The starting design is an 89-residue minibinder with three helices. Its target is an ESAT-6-like protein from Bacillota, and the prediction cannot say with confidence where on that target it sits.

Target: MASIKVNSKVMRDKANSLKTIANSIRTFTEEMNKEINSLRSSWEGQAAEVAVKKFGQLSNNFKEKFDTINQYSKFLENAAEQWDRTNQETIQAAENQR

Starting binder: SDSIKKLIKKLDLMEDALEAAPEIIDVIFDSDDDNDLTRRLFRQLFGDDDDDDDEDDFRRYRRRFRRNLLSILETVAAAKAFARYLKSQ

The predicted pose of the binder on its target:
């Protein structure tokens, strides 16, 4: 009964969850930019300029967060593949050597 | 105004998707086992700034991951609060 709390199946499941989150951030950022451009074209006044600036700042923050989450997802996918290949050999050795 | 309502709805959907992220952190980082492979994987993910290979590094990586995800949620919450303020004007 290996006490490894994280295995490759769990890593792949969480990588997929992170990828879904990253895609949600990316698609939201694209849609927000479209709405910001629509606001800029049709909404007038100082309040519209403030809103466009604030949402633009948020859009940039989301782009940075997307890169971070996407890197985490890709790293976990690669780690799961390494875990499968190494784990069959390493767990057997570790159980003998403890 | 309709554009603002659409943005609020999309922020709600993103917030729902992000609420699963703390569970991902908990599964990945709440291992009771001090596993060398796990430490190597997370050191690769978060960088190798510390020469000491101890449990403080693992807890630091976990806290940084949690902080990054919570920062995204805070950004979503800030965008929602601002959009609601504009809608009320």
């Amino acid at each position: 009964m290996a006490s490894i709390k994280v295995n490759s199946k769990v890593m792949r499941d969480k990588a997929n969850s992170l990828k879904t989150i990253a895609n949600s951030i990316r698609t939201f950022t694209e849609e927000m930019n479209k709405e910001i451009n629509s606001l800029r074209s049709s909404w007038e006044g100082q309040a519209a300029e403030v809103a466009v600036k604030k949402f633009g700042q948020l859009s940039n923050n989301f782009k940075e967060k997307f890169d971070t989450i996407n890197q985490y997802s890709k790293f976990l996918e690669n780690a799961a593949e390494q875990w499968d290949r190494t784990n069959q050999e390493t767990i057997q050795a570790a159980e003998n050597q403890r | 105004s309709d554009s603002i309502k659409k943005l609020i709805k999309k922020l709600d959907l993103m917030e729902d998707a992000l609420e699963a992220a703390p569970e991902i952190i908990d599964v990945i980082f709440d291992s009771d086992d001090d596993n060398d492979l796990t430490r190597r994987l997370f050191r690769q993910l978060f960088g190798d700034d510390d020469d000491d290979d101890d449990e403080d590094d693992f807890r630091r990586y976990r806290r940084r991951f949690r902080r990054n995800l919570l920062s995204i949620l805070e950004t979503v919450a800030a965008a929602k609060a601002f959009a609601r303020y504009l809608k009320s004007q």

All structures and binding outcomes here are computed predictions, not measurements. Each step makes its replacements on the running best, initially the starting design. Residues belong to the binder unless marked as the target's.

Problem: Does I24D+D32E+L69Y improve predicted binding over the starting design?

Solution: No, it is on a par, and we keep the original. Helix 1 trades a hydrophobic side chain for an acid and lengthens another acid, while helix 3 gains a ring. Neither design settles reliably on the target, leaving no contacts to interpret.

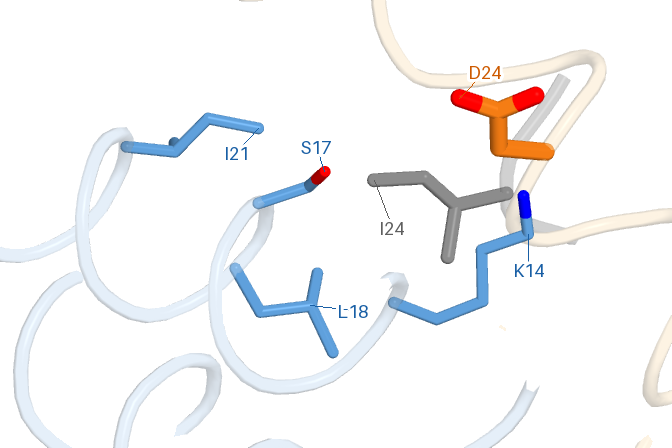
I24D is shown by target K14, S17, L18 and I21, with the old side chain gray, the new one orange and the target's residues blue. These views use one predicted model apiece and draw its polar contacts as dashes; the text follows the consensus of the predictions, so the two can differ.

Problem: Should L7Q+F82Y bind worse than the running best?

Solution: No, it is predicted to bind better, and it becomes the running best. A definite pose emerges. Q7 in helix 1 lies against target F28 and M32. Y82 in helix 3 nestles among target M32, I36, A51, K54, F55 and L58, and hydrogen-bonds to the backbone of target A51. Tyrosine's added hydroxyl may help fix the pose, but neither replacement is tested alone.

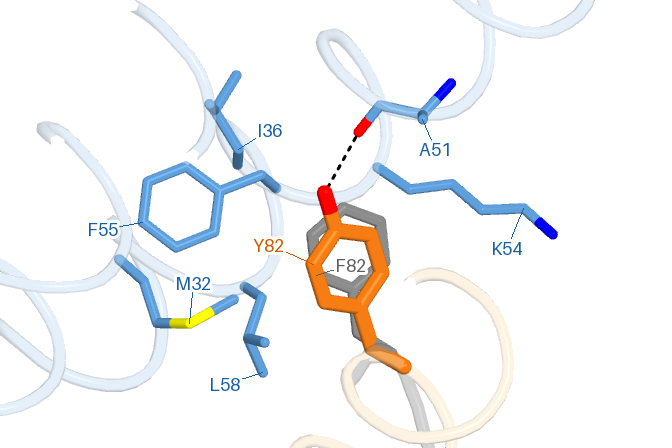
F82Y is shown among target M32, I36, A51, K54, F55 and L58, with the old binder laid onto the new pose.

Problem: In what direction, if any, does K6G+F29D+T75E move binding?

Solution: Downward, by prediction, so we set it aside. K6 and F29 have no lasting partners, while T75 touches target F62; afterward the whole pose is uncertain. Glycine may loosen helix 1, but the contacts identify no culprit.

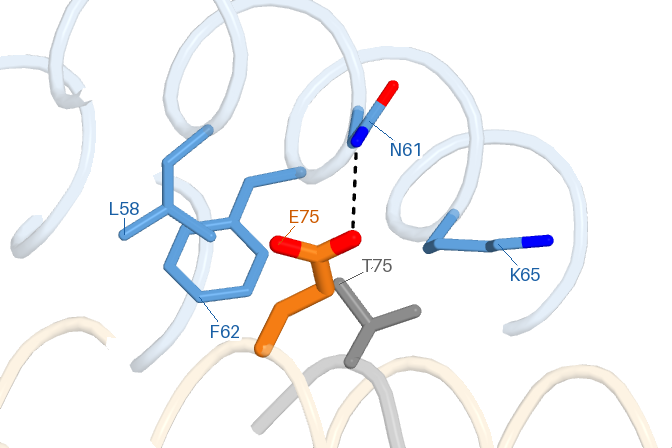
T75E is shown beside target L58, N61, F62 and K65.

Problem: Does L45H improve on the running best?

Solution: No, modelled binding is comparable, and leucine stays. Both side chains reach from helix 2 to target F75, and I28 gains contact with target L76. The site apparently tolerates a more polar ring.

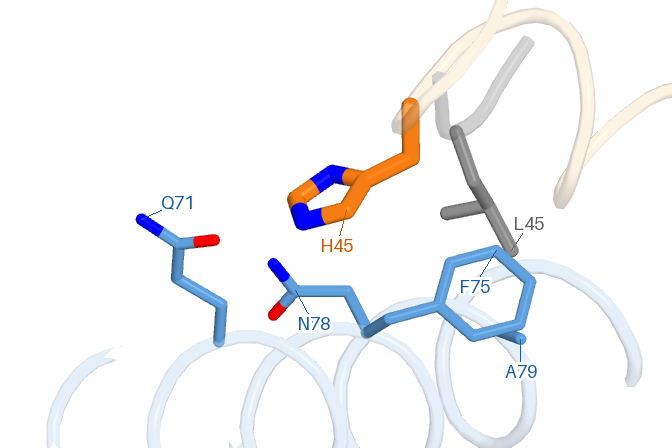
L45H is shown with target Q71, F75, N78 and A79.

Problem: Would you expect K10Y+L18P+L86R to bind worse?

Solution: Yes, far worse in the prediction, and we discard it. Beforehand, K10 hydrogen-bonds to target T27, L18 meets target I21, and L86 rests among target M32, I36, L39 and W43. No dependable pose survives. Proline probably disrupts helix 1, and arginine brings charge to an oily patch; either could be responsible.

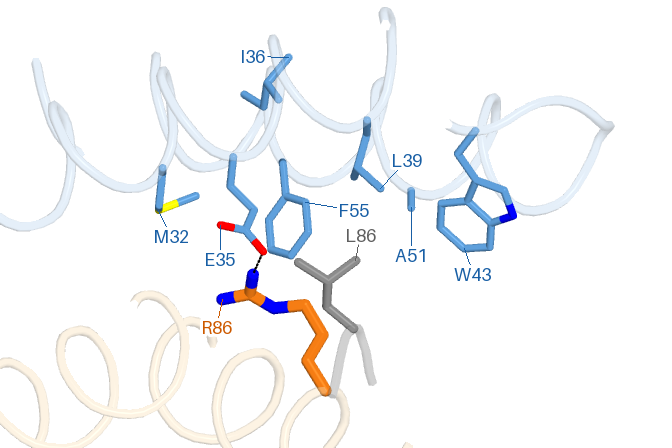
L86R is shown with target M32, E35, I36, L39, W43, A51 and F55.

Problem: Which way, if any, does D34E move binding?

Solution: Predicted binding stays put, and D34 remains. Neither acid holds onto the target from this loop. New contacts elsewhere, including a salt bridge from E23 to target K14, bring no net benefit.

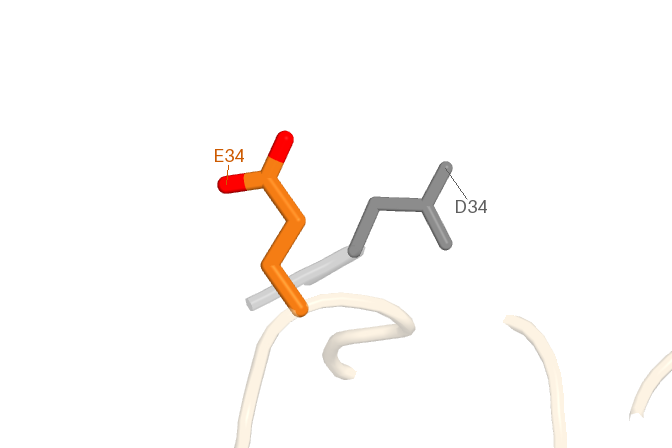
D34E is shown with the old binder laid onto the new pose and no target residue near enough to draw.

Problem: Is binding improved by Q7I+I25V+S31A?

Solution: Yes, computed binding improves, and all three carry forward. The pose shifts: where Q7 touches target F28 and M32, I7 meets target M32, E35 and F55. Farther along helix 1, A31 finds target V6, whereas serine has no regular partner, and position 25 remains unengaged. Isoleucine plausibly suits its methionine and phenylalanine neighbors better than a polar amide does, though the credit cannot be divided.

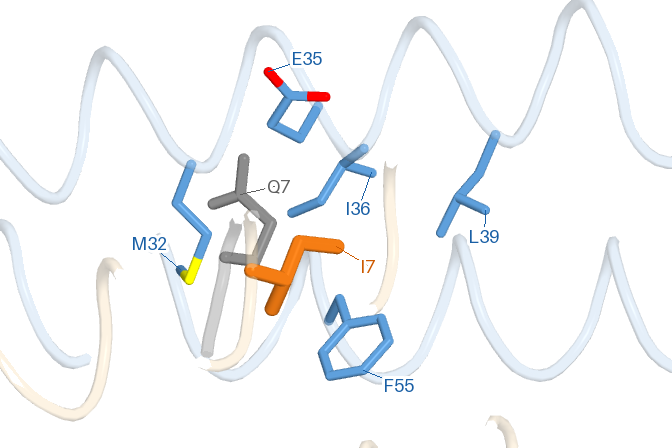
Q7I is shown by target M32, E35, I36, L39 and F55, with the old binder laid onto the new pose.

Problem: Should I24V+T38W+L41Y weaken binding?

Solution: No, the prediction is about the same, so the running best stands. The shorter V24 loses target S17. In helix 2, W38 leans on target M11 and W83, where threonine only grazes the surface, while Y41 exchanges leucine's contact with target W83 for target A79. Gains and losses may cancel.

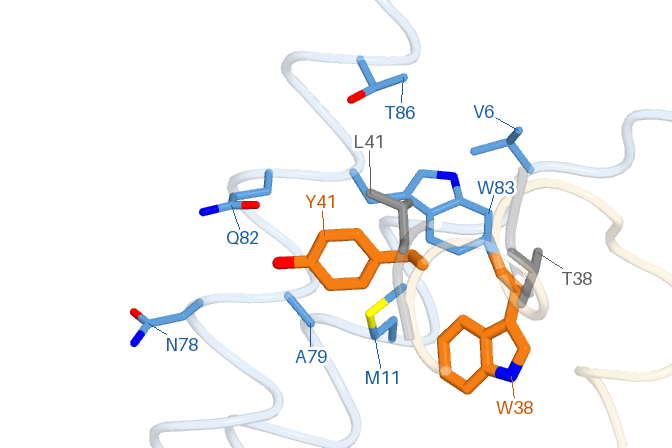
L41Y+T38W is shown with target V6, M11, N78, A79, Q82, W83 and T86.

Problem: Where, if anywhere, does L37H+F65Y+A79L take binding?

Solution: Downward in the model, and none is kept. H37 retains target W83 and adds target T86, and L79 presses more fully than alanine against target F55 and L58. However, Y65 loses target L18, and L11 loses target F62. Added polarity at 37 and 65, or crowding at 79, could explain the decline.

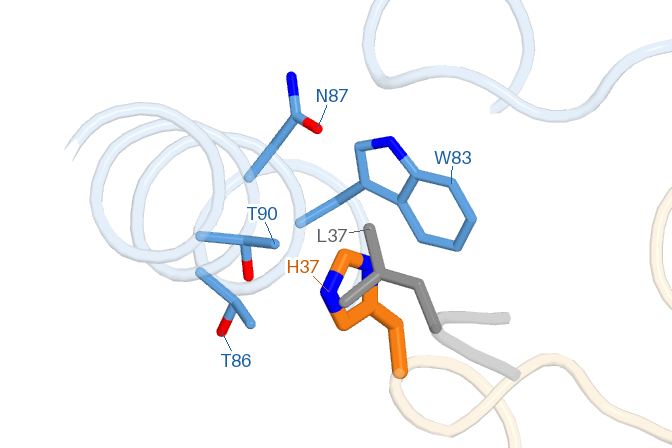
L37H is shown near target W83, T86, N87 and T90.

Problem: Does K10P+T38I+I72F bind better than the running best?

Solution: No, it is predicted to be level, and we pass it over. P10 gives up lysine's salt bridge to target E31 and touches target F28 and M32. I38 meets target V6 and M11, while F72 swaps target I69 for target I25. The new nonpolar contacts may offset proline's usual cost in a helix.

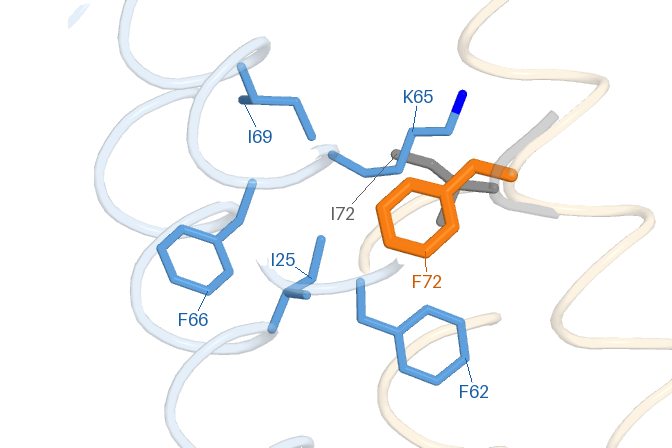
I72F is shown among target I25, F62, K65, F66 and I69.

Problem: Is K6D+K10R+L45Y likely to bind worse?

Solution: Yes, predicted binding falls, and the running best holds. R10 preserves the salt bridge with target E31, and Y45 adds a hydrogen bond to target N78. But D6 puts an acid in lysine's place beside target E35, which also loses its hydrogen bond from S3. Charge repulsion is a reasonable suspect, though it is not isolated.

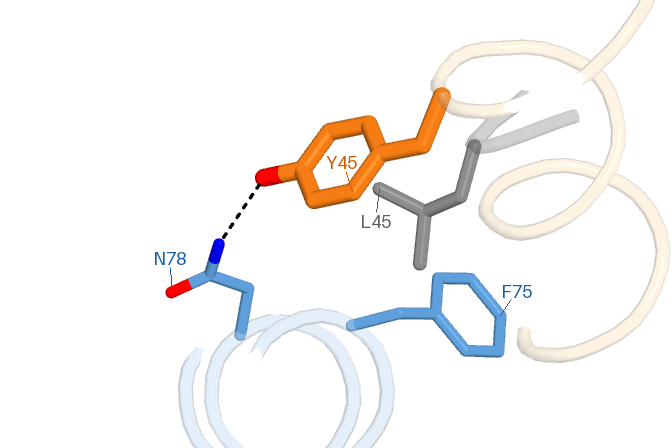
L45Y is shown by target F75 and N78, with the old binder laid onto the new pose.

Problem: In what direction, if any, does K10L+L37F+T75E shift binding?

Solution: Upward, by prediction, giving a new running best. L10 surrenders the salt bridge but lies along target F28, E31 and M32. F37 extends leucine's contact with target W83 to include target A79 and Q82. E75 leaves target L58 and F62 to hydrogen-bond with target N61. Broader hydrophobic coverage may outweigh the lost charge pair. T75E also belongs to the third step's losing set, so a group's result is no verdict on each member.

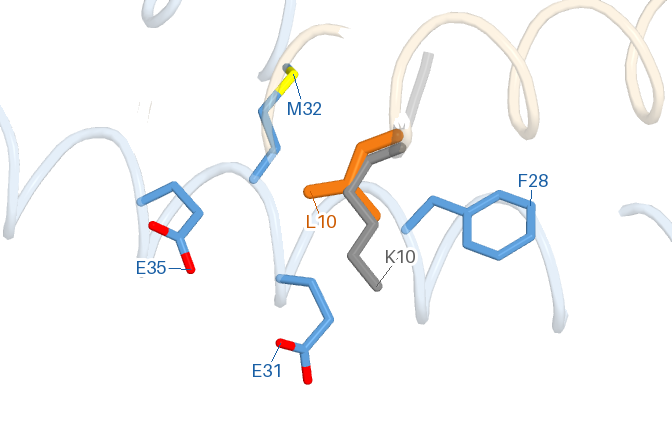
K10L is shown against target F28, E31, M32 and E35.

Problem: Does I72M strengthen binding?

Solution: No, computed binding is much the same, and isoleucine stays. From helix 3, methionine keeps target F62 and K65 but lets go of target N61, suggesting some freedom in hydrophobic shape here.

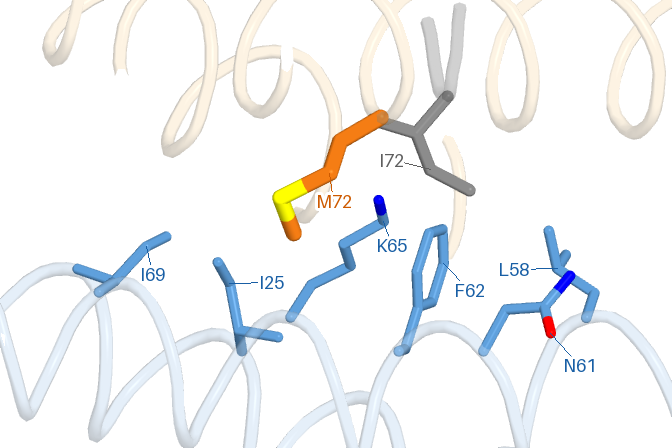
I72M is shown with target I25, L58, N61, F62, K65 and I69.

Problem: Should M14Y+D32S fall behind the running best?

Solution: No, it is expected to bind similarly, and we adopt neither replacement. Y14 keeps methionine's contacts with target I25, F28 and F62 and adds hydrogen bonds to target T29 and the backbone of target F28. S32 loses aspartate's contact with target S3. New hydrogen bonds need not help, perhaps because they replace bonds to water.

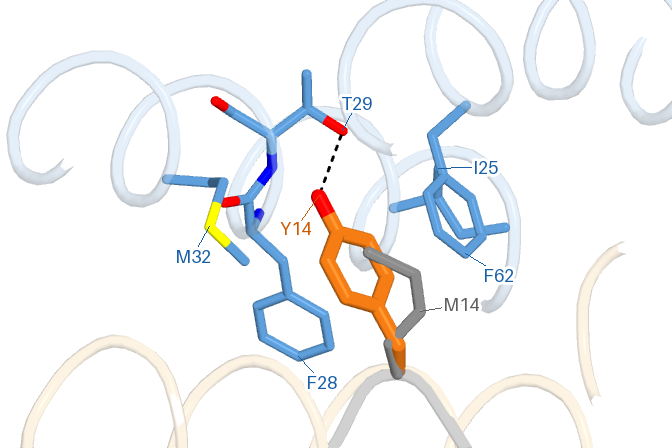
M14Y is shown among target I25, F28, T29, M32 and F62.

Problem: Which way, if any, does A20N+L45E push binding?

Solution: Neither way in the model, so the running best is unchanged. A20 only brushes target I21, and N20 has no consistent partner. E45 still touches target F75, as histidine does earlier, suggesting an exposed edge that accepts polarity.

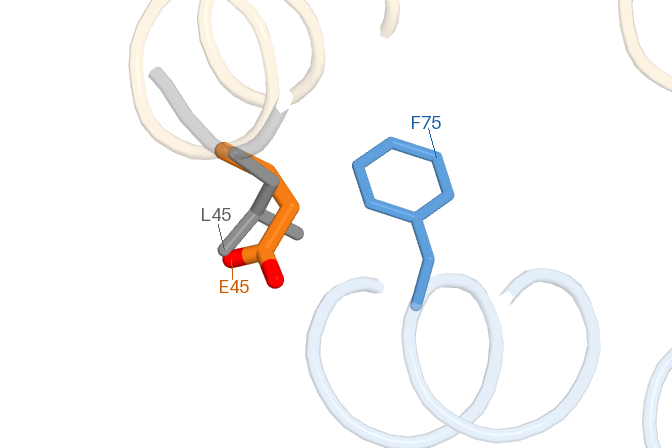
L45E is shown next to target F75.

Problem: Does I4L+F29D+T38L improve binding?

Solution: Yes, the prediction improves, and this becomes the running best. L4 keeps isoleucine's contact with target W43, and position 29 stays off the interface. L38 reaches target L76 as well as threonine's partner, target F75, which F58 and Y61 now also meet. A fuller hydrophobic cluster is a plausible cause, although T38L is not tested separately.

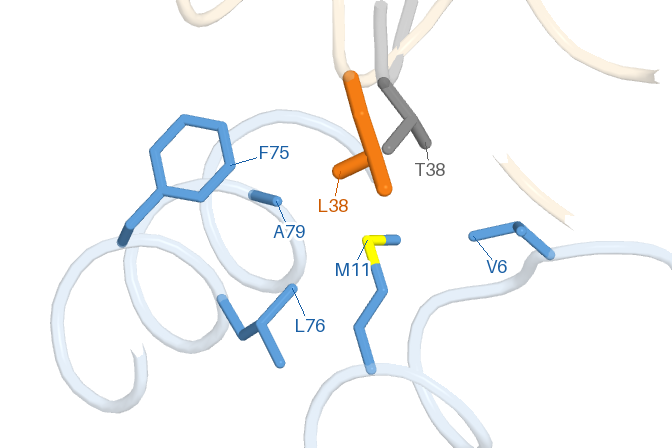
T38L is shown with target V6, M11, F75, L76 and A79.

Problem: Would L10R+M14G+Q44L bind worse than the running best?

Solution: Yes, it is predicted to be far worse, and we drop it. L10 normally covers target F28 and E31, M14 fits among target S24, I25, F28 and F62, and Q44 merely skims target Q82. The variant cannot be placed reliably. Glycine removes a central side chain and tends to destabilize helices, making it the leading suspect, though arginine may contribute.

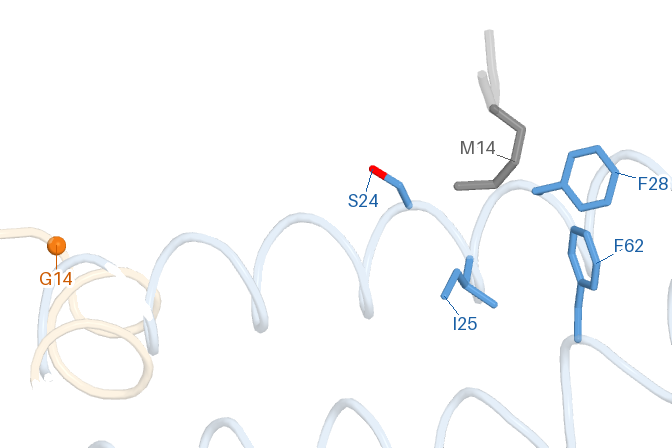
M14G is shown by target S24, I25, F28 and F62, with the variant laid onto the earlier design's pose.

Problem: How, if at all, does D32P+L41R+F65L move binding?

Solution: Modelled binding moves downward, so the running best stays. L41 lies against target F75, A79 and Q82, whereas R41 finds no stable hold. L65 keeps target Y72 but loses the ring's contacts with target L18 and I69, and P32 forfeits only a glancing touch. Lost hydrophobic coverage from helices 2 and 3 probably matters.

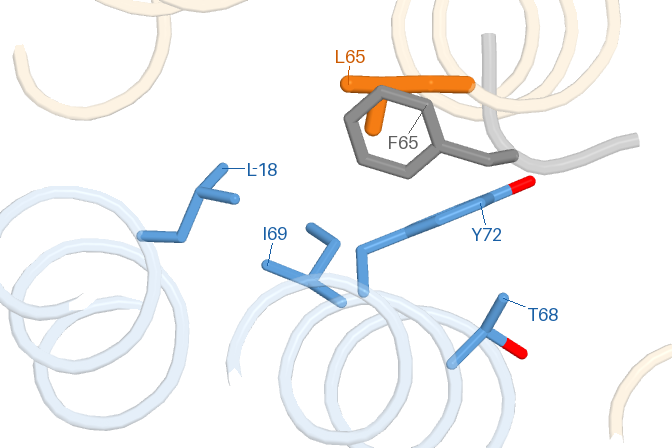
F65L is shown near target L18, T68, I69 and Y72.

Problem: Does I28M improve on the running best?

Solution: Yes, predicted binding improves, and we keep it. I28 touches target Y72 and L76; M28 retains target L76 and reaches target V10, M11 and K14. This lone replacement earns the credit, probably because a longer, flexible side chain extends from helix 1 into space that branched isoleucine cannot fill.

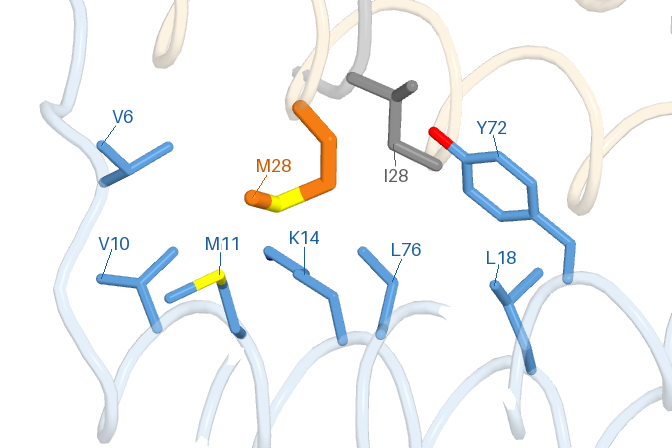
I28M is shown among target V6, V10, M11, K14, L18, Y72 and L76.

That design is the overall best, with a confidently modelled interface and far better predicted binding than the start. It carries I4L+L7I+K10L+I25V+I28M+F29D+S31A+L37F+T38L+T75E+F82Y.

Final binder: SDSLKKIIKLLDLMEDALEAAPEIVDVMDDADDDNDFLRRLFRQLFGDDDDDDDEDDFRRYRRRFRRNLLSILEEVAAAKAYARYLKSQ

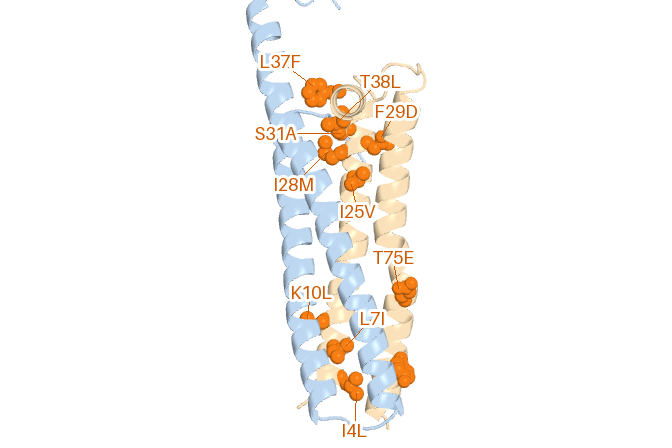
The final complex shows the target in pale blue and the binder in pale orange, with side chains that differ from the start as orange spheres.

What, then, does this target want? The predictions favor a long, mostly hydrophobic face on intact helices. Helix 1 offers aliphatic side chains at 4, 7 and 10 to the patch formed by target F28, M32, W43 and F55, and flexible methionines at 14 and 28 to the neighborhoods of target I25 and M11, respectively. Helix 2 covers target F75, L76, A79 and W83 with F37, L38 and L41. Helix 3 supplies aromatic rings, F65 by target I69 and Y72 and Y82 by target A51 and K54, with a hydrophobic residue at 72 between them. Complementary charges pair K6 with target E35 and D34 with target K5.

Although the losing replacements all come in groups, the predictions argue against glycine at 14, proline at 18, arginine at 41 or 86, a smaller side chain at 65, and an acid facing target E35. Extra bulk or an extra hydrogen bond does not by itself promise better predicted binding.